Shaping a nanobody against a Herpetosiphon helix-turn-helix protein

A glutamate near the end of a helix offers both a charged side chain and a backbone for hydrogen bonding. It belongs to the target, an HTH cro/C1-type domain-containing protein from Herpetosiphon, at a site that also includes nonpolar side chains, several arginines and a short loop. All structures and binding outcomes here are computed predictions, and none comes from an assay.

Target sequence: MSKRIFRNNLDEIMWRRKIQVTDLSKLTNISQSRISAIKNNPYINLTSDTIARFCEALGISLADFGDLVEIEENPESKIELAHLTAA

Starting nanobody sequence: QVQLQESGGGLVQPGGSLRLSCAASGFTFSTKSMRWYRQAPGEEREFVAFIGWSGLLINYADSVKGRFTISRDNGKNTLYLQMNSLKPEDTAVYFCVAILNLYSDSWGQGTQVTVSS

Here is the predicted structure of the unmutated complex.
């Protein structure tokens, strides 16, 4: 059985745009530590406000910001899914 | 064709003010976030100010905070930079920049600002 979860592309976008955590923090008014957490955990939970700020600051569409990815799920692997959704 | 045309530059004494304008055409201005950059002779381009497409997300370089104000008029497809309390170190060519998408920015030709006695 599979399900879909959201995976943000922030790390790739920052690399492509040559934008550092410090720069993005200034543009979004989101803390550097929060940006680093989001960049380093593509499956971290995000608020709609946070997503909107990134898209506006980076000048990108929602489709650029992330993708729905399929993960495989069975009773033995539900612990792994819980790790992916920690905010 | 995307076009950005800056105006309002010139020579001004220290402590003076200038208002830069950037007329935009060839794209949907109201959906694009905008920036001002500047470049002094022999220097790299330096970020000055950012304004998001909503007009609500605004940020400045530390060197200009409290002196410069970015704004936009989506009805006139125009970006503005109000520059107050100008200093000699603000002397540069100022560029209007539109963030078109993930892969592309558009830059104006620039307008010269010179702050000198």
């Amino acid at each position: 059985m599979s399900k879909r979860i959201f995976r943000n592309n922030l790390d790739e976008i920052m690399w492509r745009r040559k934008i550092q955590v410090t720069d993005l923090s200034k543009l979004t008014n989101i803390s550097q530590s929060r940006i680093s957490a989001i960049k380093n955990n593509p499956y971290i939970n995000l608020t709609s406000d946070t997503i909107a700020r990134f898209c506006e600051a980076l000048g990108i569409s929602l489709a650029d910001f992330g993708d729905l990815v399929e993960i495989e799920e069975n009773p033995e692997s539900k612990i792994e899914l819980a790790h992916l959704t920690a905010a | 064709q995307v076009q950005l045309q800056e105006s309002g530059g010139g020579l001004v004494q220290p402590g003076g003010s200038l208002r830069l304008s950037c007329a935009a055409s060839g794209f949907t201005f109201s959906t694009k976030s905008m920036r001002w950059y500047r470049q002094a002779p022999g220097e790299e381009r330096e970020f000055v100010a950012f304004i998001g497409w909503s007009g609500l997300l605004i940020n400045y370089a530390d060197s200009v905070k409290g002196r410069f104000t970015i704004s936009r008029d989506n009805g006139k497809n125009t970006l503005y930079l109000q520059m107050n309390s100008l200093k000699p170190e603000d002397t540069a060519v100022y560029f209007c920049v539109a963030i078109l998408n993930l892969y592309s920015d558009s830059w104006g030709q620039g307008t010269q600002v010179t702050v000198s006695s």

Numbering runs sequentially along each chain, without an antibody scheme. Initially, the binder's CDR2 loop meets that glutamate, target E56, and nearby L27 and A57, while CDR3 lies against target I13, R16, R17, G59, I60 and D64. Each round makes replacements in the binder and compares the variant with the parent sequence, the best design so far.

The I99→E/D105→E variant shows much poorer predicted binding. In the parent's CDR3, I99 rests against target G59 and D105 forms a salt bridge with target R17. The variant cannot be placed reliably on the target. A charge beside G59 or a longer acid facing R17 could be responsible.

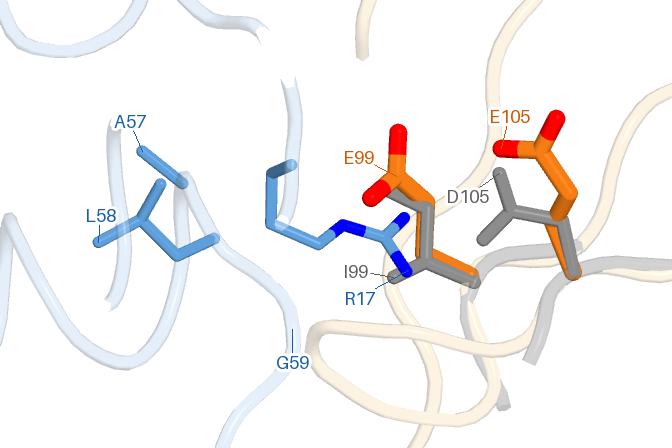
I99→E/D105→E overlaid on the parent's pose near target R17 and G59, with old side chains gray, new ones orange and target residues blue. The close-ups each come from a single predicted structure, whose polar contacts are dashed; the text follows the consensus of the predictions, so the two can differ.

Consider N59→F/I99→Q. Relative to the parent sequence, predicted affinity is sharply lowered, and no dependable binding geometry emerges. Binder N59, in CDR2, hydrogen-bonds to the backbone of target K26 and touches L27. Phenylalanine cannot make that bond, while glutamine changes the nonpolar contact with target G59. Their effects cannot be separated here.

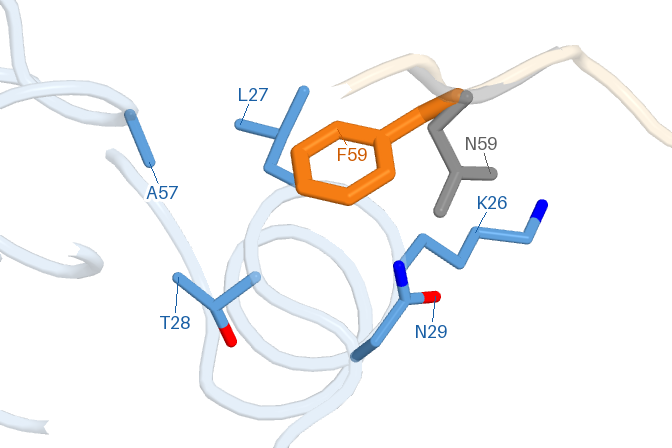
N59→F overlaid on the parent's pose beside target K26 and L27.

The F50→W/D105→L variant is predicted to be far less able to bind, and its position on the target is uncertain. Binder F50, in CDR2, sits against target L27 and A57, where tryptophan may be too large. Leucine at 105 also removes the charge that pairs with target R17.

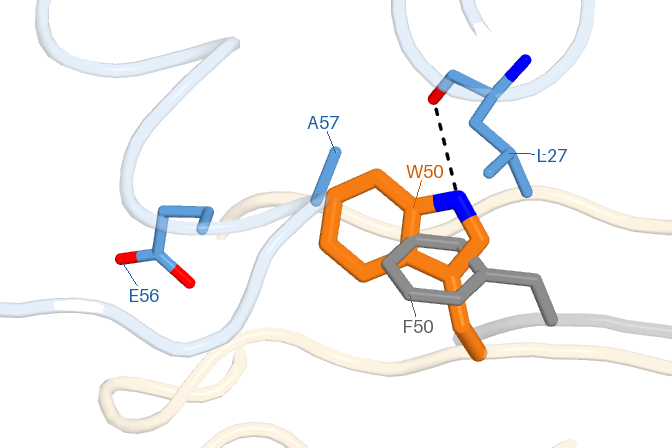
F50→W beside target L27, E56 and A57.

L57→M/I99→Q, compared with the parent sequence, is predicted to enhance affinity. In CDR2, L57 touches target T28, E56 and A57; the longer, flexible methionine also reaches target L27 and R53. Q99 stays against target G59 and adds a hydrogen bond to the L58 backbone, which isoleucine's side chain cannot offer. Elsewhere, the binder's L102 backbone gains a bond to target D64, and binder W53 loses contact with target G59. Either replacement may supply the gain, and both enter the parent sequence.

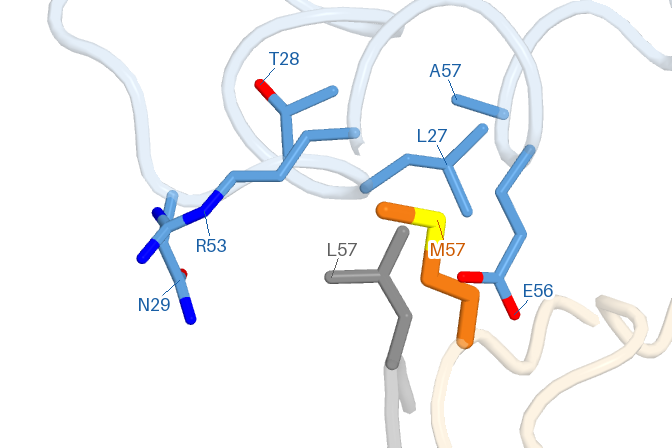
L57→M among target L27, T28, R53, E56 and A57.

What S54→A/Y103→L produces is much weaker predicted binding, with no well-defined complex. Binder S54, in CDR2, hydrogen-bonds to target E56 through both backbone and side chain, and alanine lacks the hydroxyl. In CDR3, leucine removes the ring that lies against target R16. Either loss could matter.

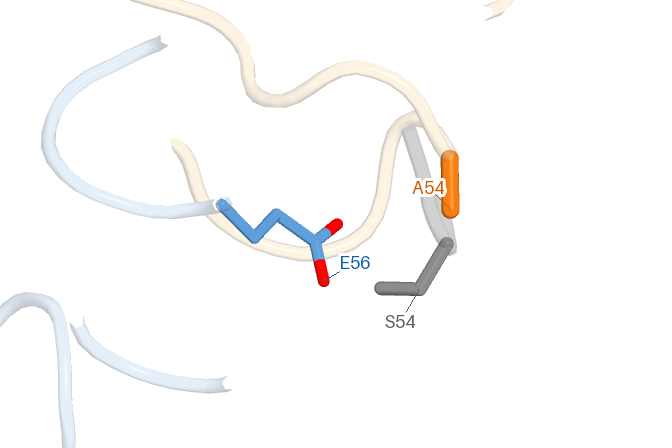
S54→A facing target E56.

The N101→L/Y103→F variant shows far poorer binding in the model, which finds no reliable arrangement. Binder N101, in CDR3, bonds to target R17 through its backbone, so leucine might act indirectly, by altering the loop's shape. Phenylalanine keeps a ring for target R16 but lacks tyrosine's hydroxyl.

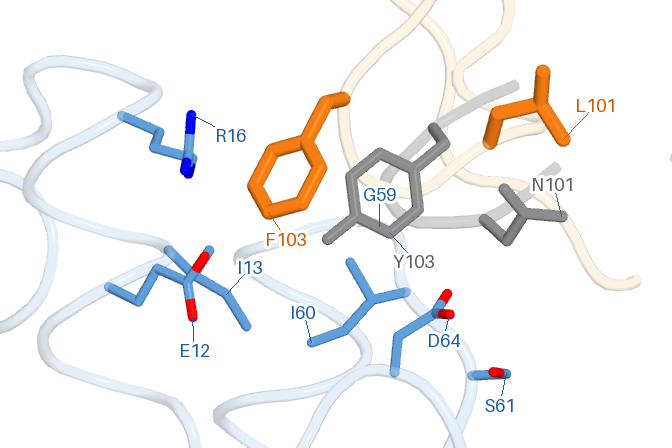
N101→L/Y103→F near target I13, R16, I60 and D64.

Consider M57→L/N101→R. Computed affinity is greatly lowered. Leucine retains target E56 and A57 but gives up L27, T28 and R53. Binder R101 loses the backbone bond to target R17 and finds no lasting partner, perhaps because the two arginines repel. Binder L102 also loses contact with target R16 and its bond to D64, and small gains elsewhere do not compensate.

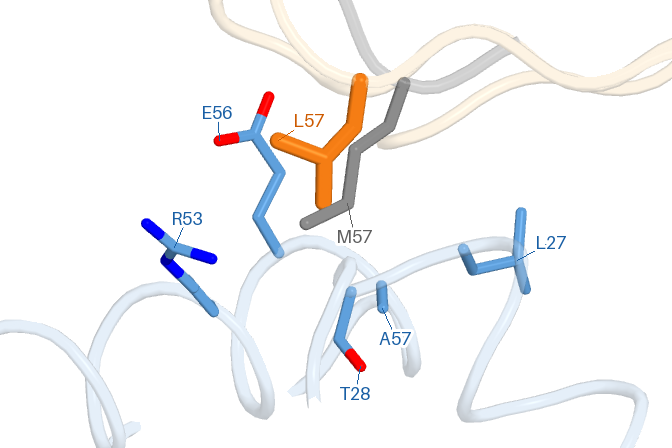
M57→L near target L27, T28, R53, E56 and A57.

The G55→M/Y103→S variant is expected to be about as able to bind as the parent sequence. Binder position 55, in CDR2, only grazes target E56 with either residue. Serine at 103 gives up most of the contact with target R16. Unless the replacements offset each other, the tyrosine ring appears dispensable, which shifts suspicion toward S54→A and N101→L in the earlier pairs. The parent sequence is retained.

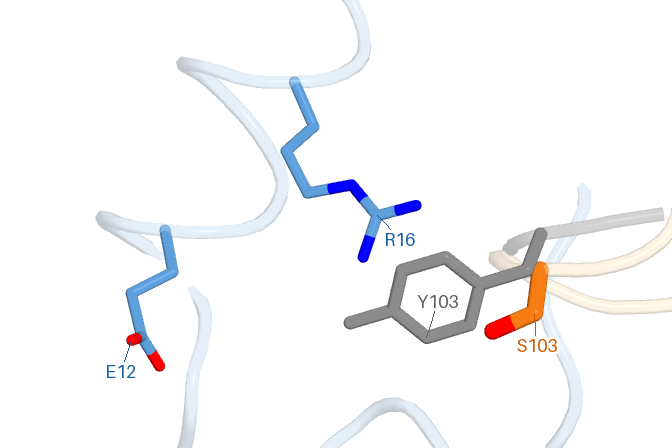
Y103→S near target E12 and R16.

G52→D/N59→D is predicted to reduce affinity severely, leaving the binding geometry unresolved. In the current parent, these CDR2 positions only brush target E56 and L27, respectively. Slight contact does not guarantee freedom to change: aspartate at 52 adds bulk and negative charge near a glutamate, and aspartate at 59 puts charge near a leucine.

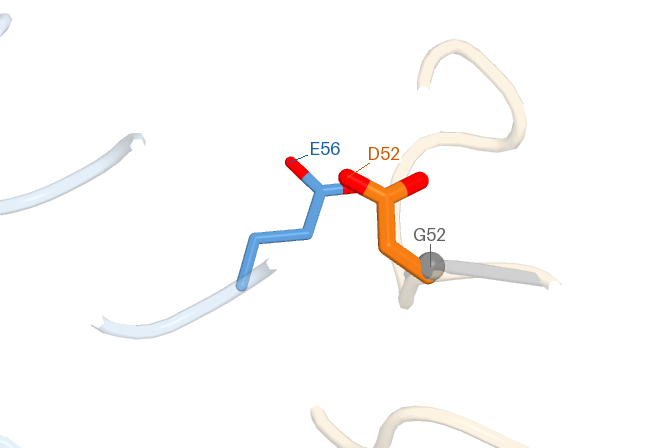
G52→D overlaid on the parent's pose beside target E56.

What L102→E/Y103→R produces is far weaker computed binding, without a trustworthy placement. Binder L102, in CDR3, nestles among target I13, R16, I60 and D64. Glutamate would bring charge against the isoleucines and close to another acid, while arginine at 103 would face the like-charged target R16.

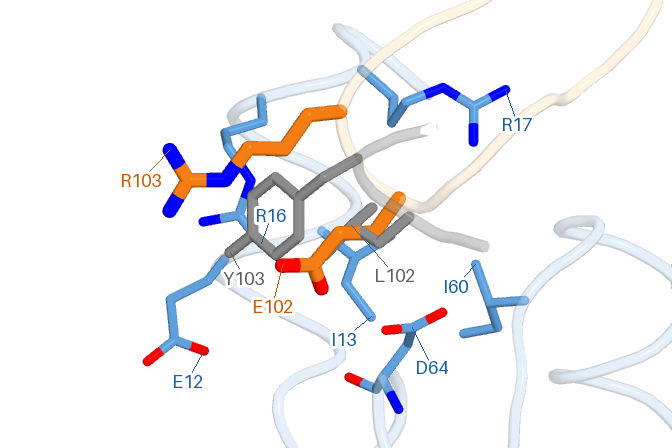
L102→E/Y103→R among target I13, R16, R17, I60 and D64.

The F50→N/N101→Q variant shows much poorer predicted binding and no clear docking position. Asparagine replaces the ring covering target L27 and A57 with a small polar group, a plausible cost. Glutamine is a milder change, though it could disturb the backbone bond from binder position 101 to target R17.

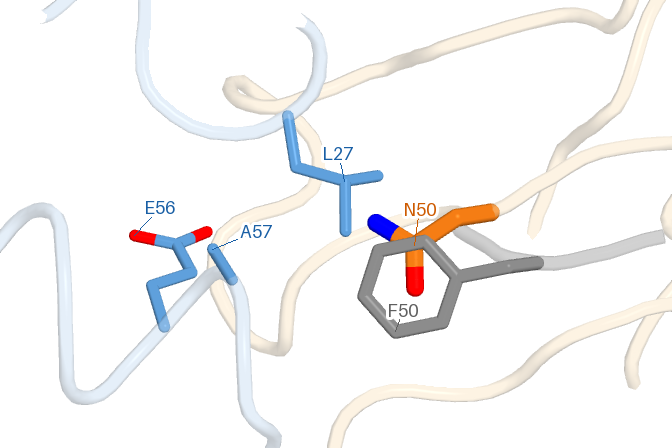
F50→N beside target L27, E56 and A57.

Consider S54→H/M57→K. Predicted affinity falls steeply, and the complex is poorly defined. Histidine puts a bulky ring where serine bonds to target E56. Lysine has methionine's reach, but its positive tip might be unwelcome beside target L27 and R53, even with E56 nearby.

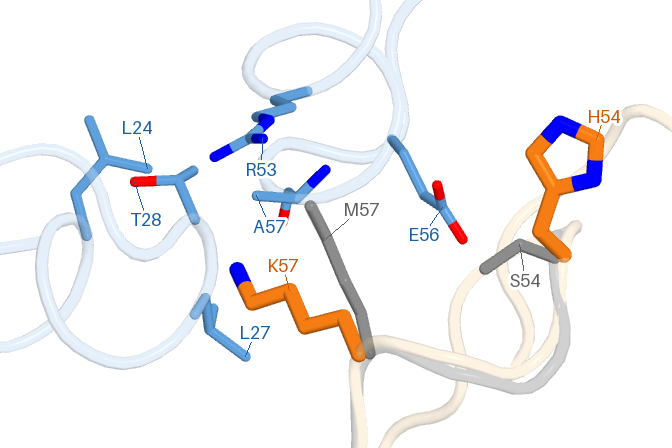
S54→H/M57→K overlaid on the parent's pose near target L27, R53 and E56.

The M57→L/N101→S variant is predicted to be less able to bind. Leucine loses target L27 and T28, while serine preserves the backbone bond to target R17. Binder Q99 gains a bond to that arginine and binder N59 settles against target L27, but binder L102 loses its bond to target D64. The decline is milder than with M57→L/N101→R, suggesting that position 101 accepts serine more readily than arginine.

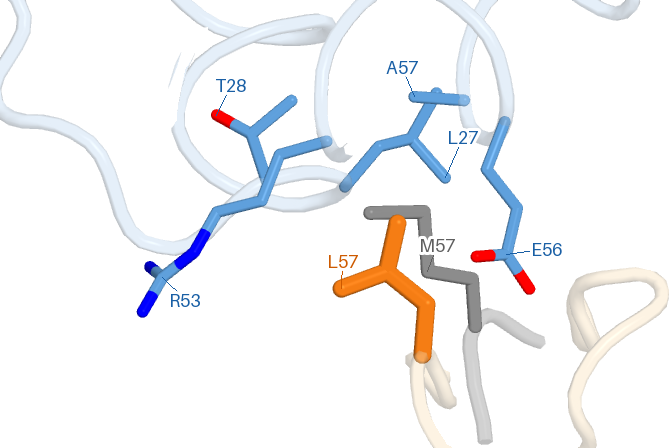
M57→L beside target L27, T28, R53, E56 and A57.

F50→I/M57→Q is predicted to reduce affinity greatly, and no convincing complex forms in the model. Both parent residues touch target L27 and A57. Isoleucine is nonpolar but lacks the broad ring, and glutamine is similar in length to methionine but polar, so both may cover this patch less well.

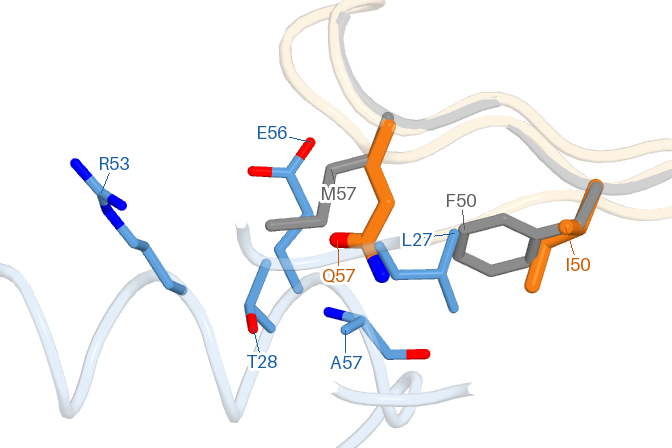
F50→I/M57→Q overlaid on the parent's pose near target L27, R53 and A57.

What W53→R/L102→M produces is much weaker predicted binding, with an uncertain orientation. Binder W53, in CDR2, lies against target C55 and E56 and bonds to E56 through its backbone. Arginine could pair with the glutamate but sacrifices the aromatic surface. Methionine at 102 stays nonpolar, yet may fit between target I13 and I60 less snugly than leucine.

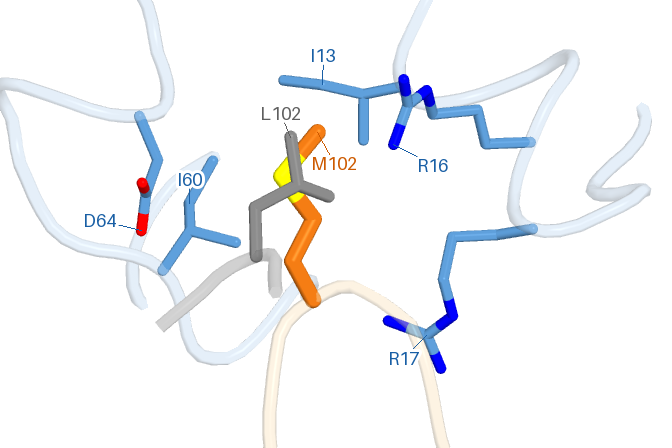
L102→M among target I13, R16, R17, I60 and D64.

The S33→V/S104→E variant shows much better predicted binding. In CDR1, valine trades serine's hydrogen bond to the target E56 backbone for nonpolar contact with target G59. Binder W53 regains G59 as well, and binder Q99 now bonds to target R17. Closer packing over the glycine, which has no side chain to obstruct it, may explain the gain. Position 104, in CDR3, makes no persistent contact before or after, although its new negative charge could help at a distance from the target's arginines.

The gain comes despite binder M57 losing target T28, the backbones of binder N101 and L102 losing their bonds to target R17 and D64, respectively, and framework K65 approaching the like-charged target K26. Both replacements join the parent sequence.

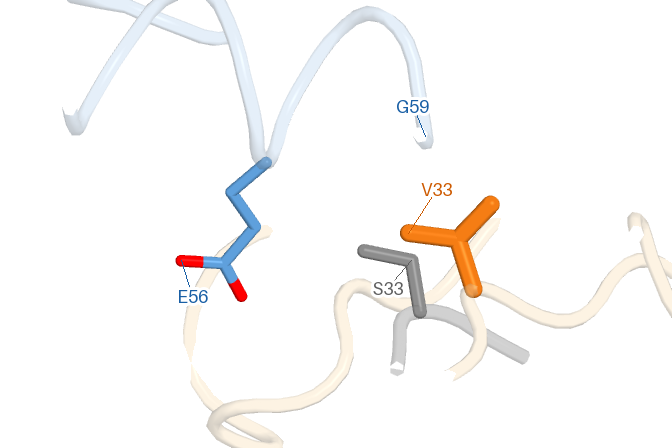
S33→V near target E56 and G59.

Consider M57→L/Q99→I, which restores two starting residues. Predicted affinity is markedly lowered. Leucine loses target R53. Isoleucine still touches target G59 but forfeits glutamine's hydrogen bonds to target R17 and the L58 and G59 backbone. Binder L102 also loses its packing against target R17. The M57/Q99 pair thus appears to remain valuable alongside V33 and E104.

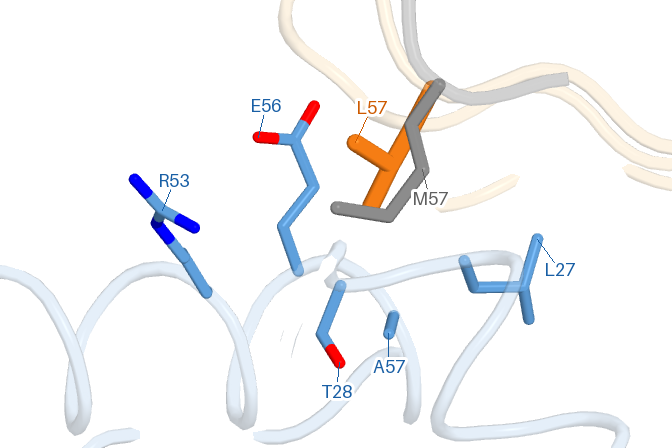
M57→L near target L27, R53, E56 and A57.

The R35→Y/Q99→W variant is expected to be far less able to bind, and cannot be positioned with confidence. Tyrosine removes the positive charge of binder R35, in CDR1, from near target R17, which might seem helpful. Tryptophan, however, cannot reproduce glutamine's bonding pattern, and two large rings may crowd the target loop.

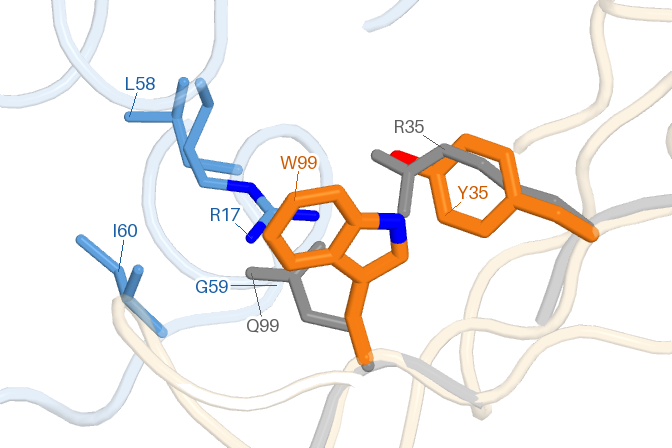
R35→Y/Q99→W overlaid on the parent's pose near target R17, L58, G59 and I60.

The best design carries S33→V/L57→M/I99→Q/S104→E. It has a confidently modelled interface and is predicted to bind far better than the starting nanobody.

Final nanobody sequence: QVQLQESGGGLVQPGGSLRLSCAASGFTFSTKVMRWYRQAPGEEREFVAFIGWSGLMINYADSVKGRFTISRDNGKNTLYLQMNSLKPEDTAVYFCVAQLNLYEDSWGQGTQVTVSS

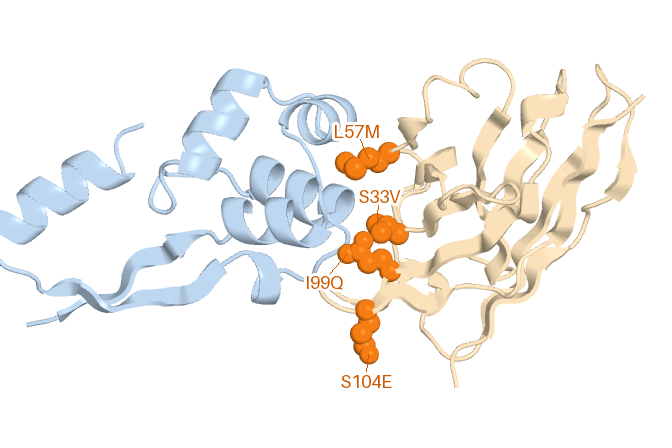
The final complex, with the target pale blue, the binder pale orange and side chains that differ from the start as orange spheres.

Because the replacements come in pairs, preferences at single positions remain inferences. Around target L27, A57 and E56, the predictions favor a phenylalanine ring at binder position 50, a long, flexible, nonpolar methionine at 57, tryptophan at 53 and a small hydrogen-bonding serine at 54. Over target G59 they favor a compact valine at 33, carried with glutamate at 104, and a glutamine at 99 that links the loop's backbone to target R17. They also favor keeping leucine at 102 against target I13 and I60, and aspartate at 105 opposite target R17.

Binder positions 55 and 103 appear more forgiving. The predictions argue against charge on the nonpolar patches, acids near target E56, added arginines beside target R16 and R17, and extra bulk at binder positions 50, 54 and 99.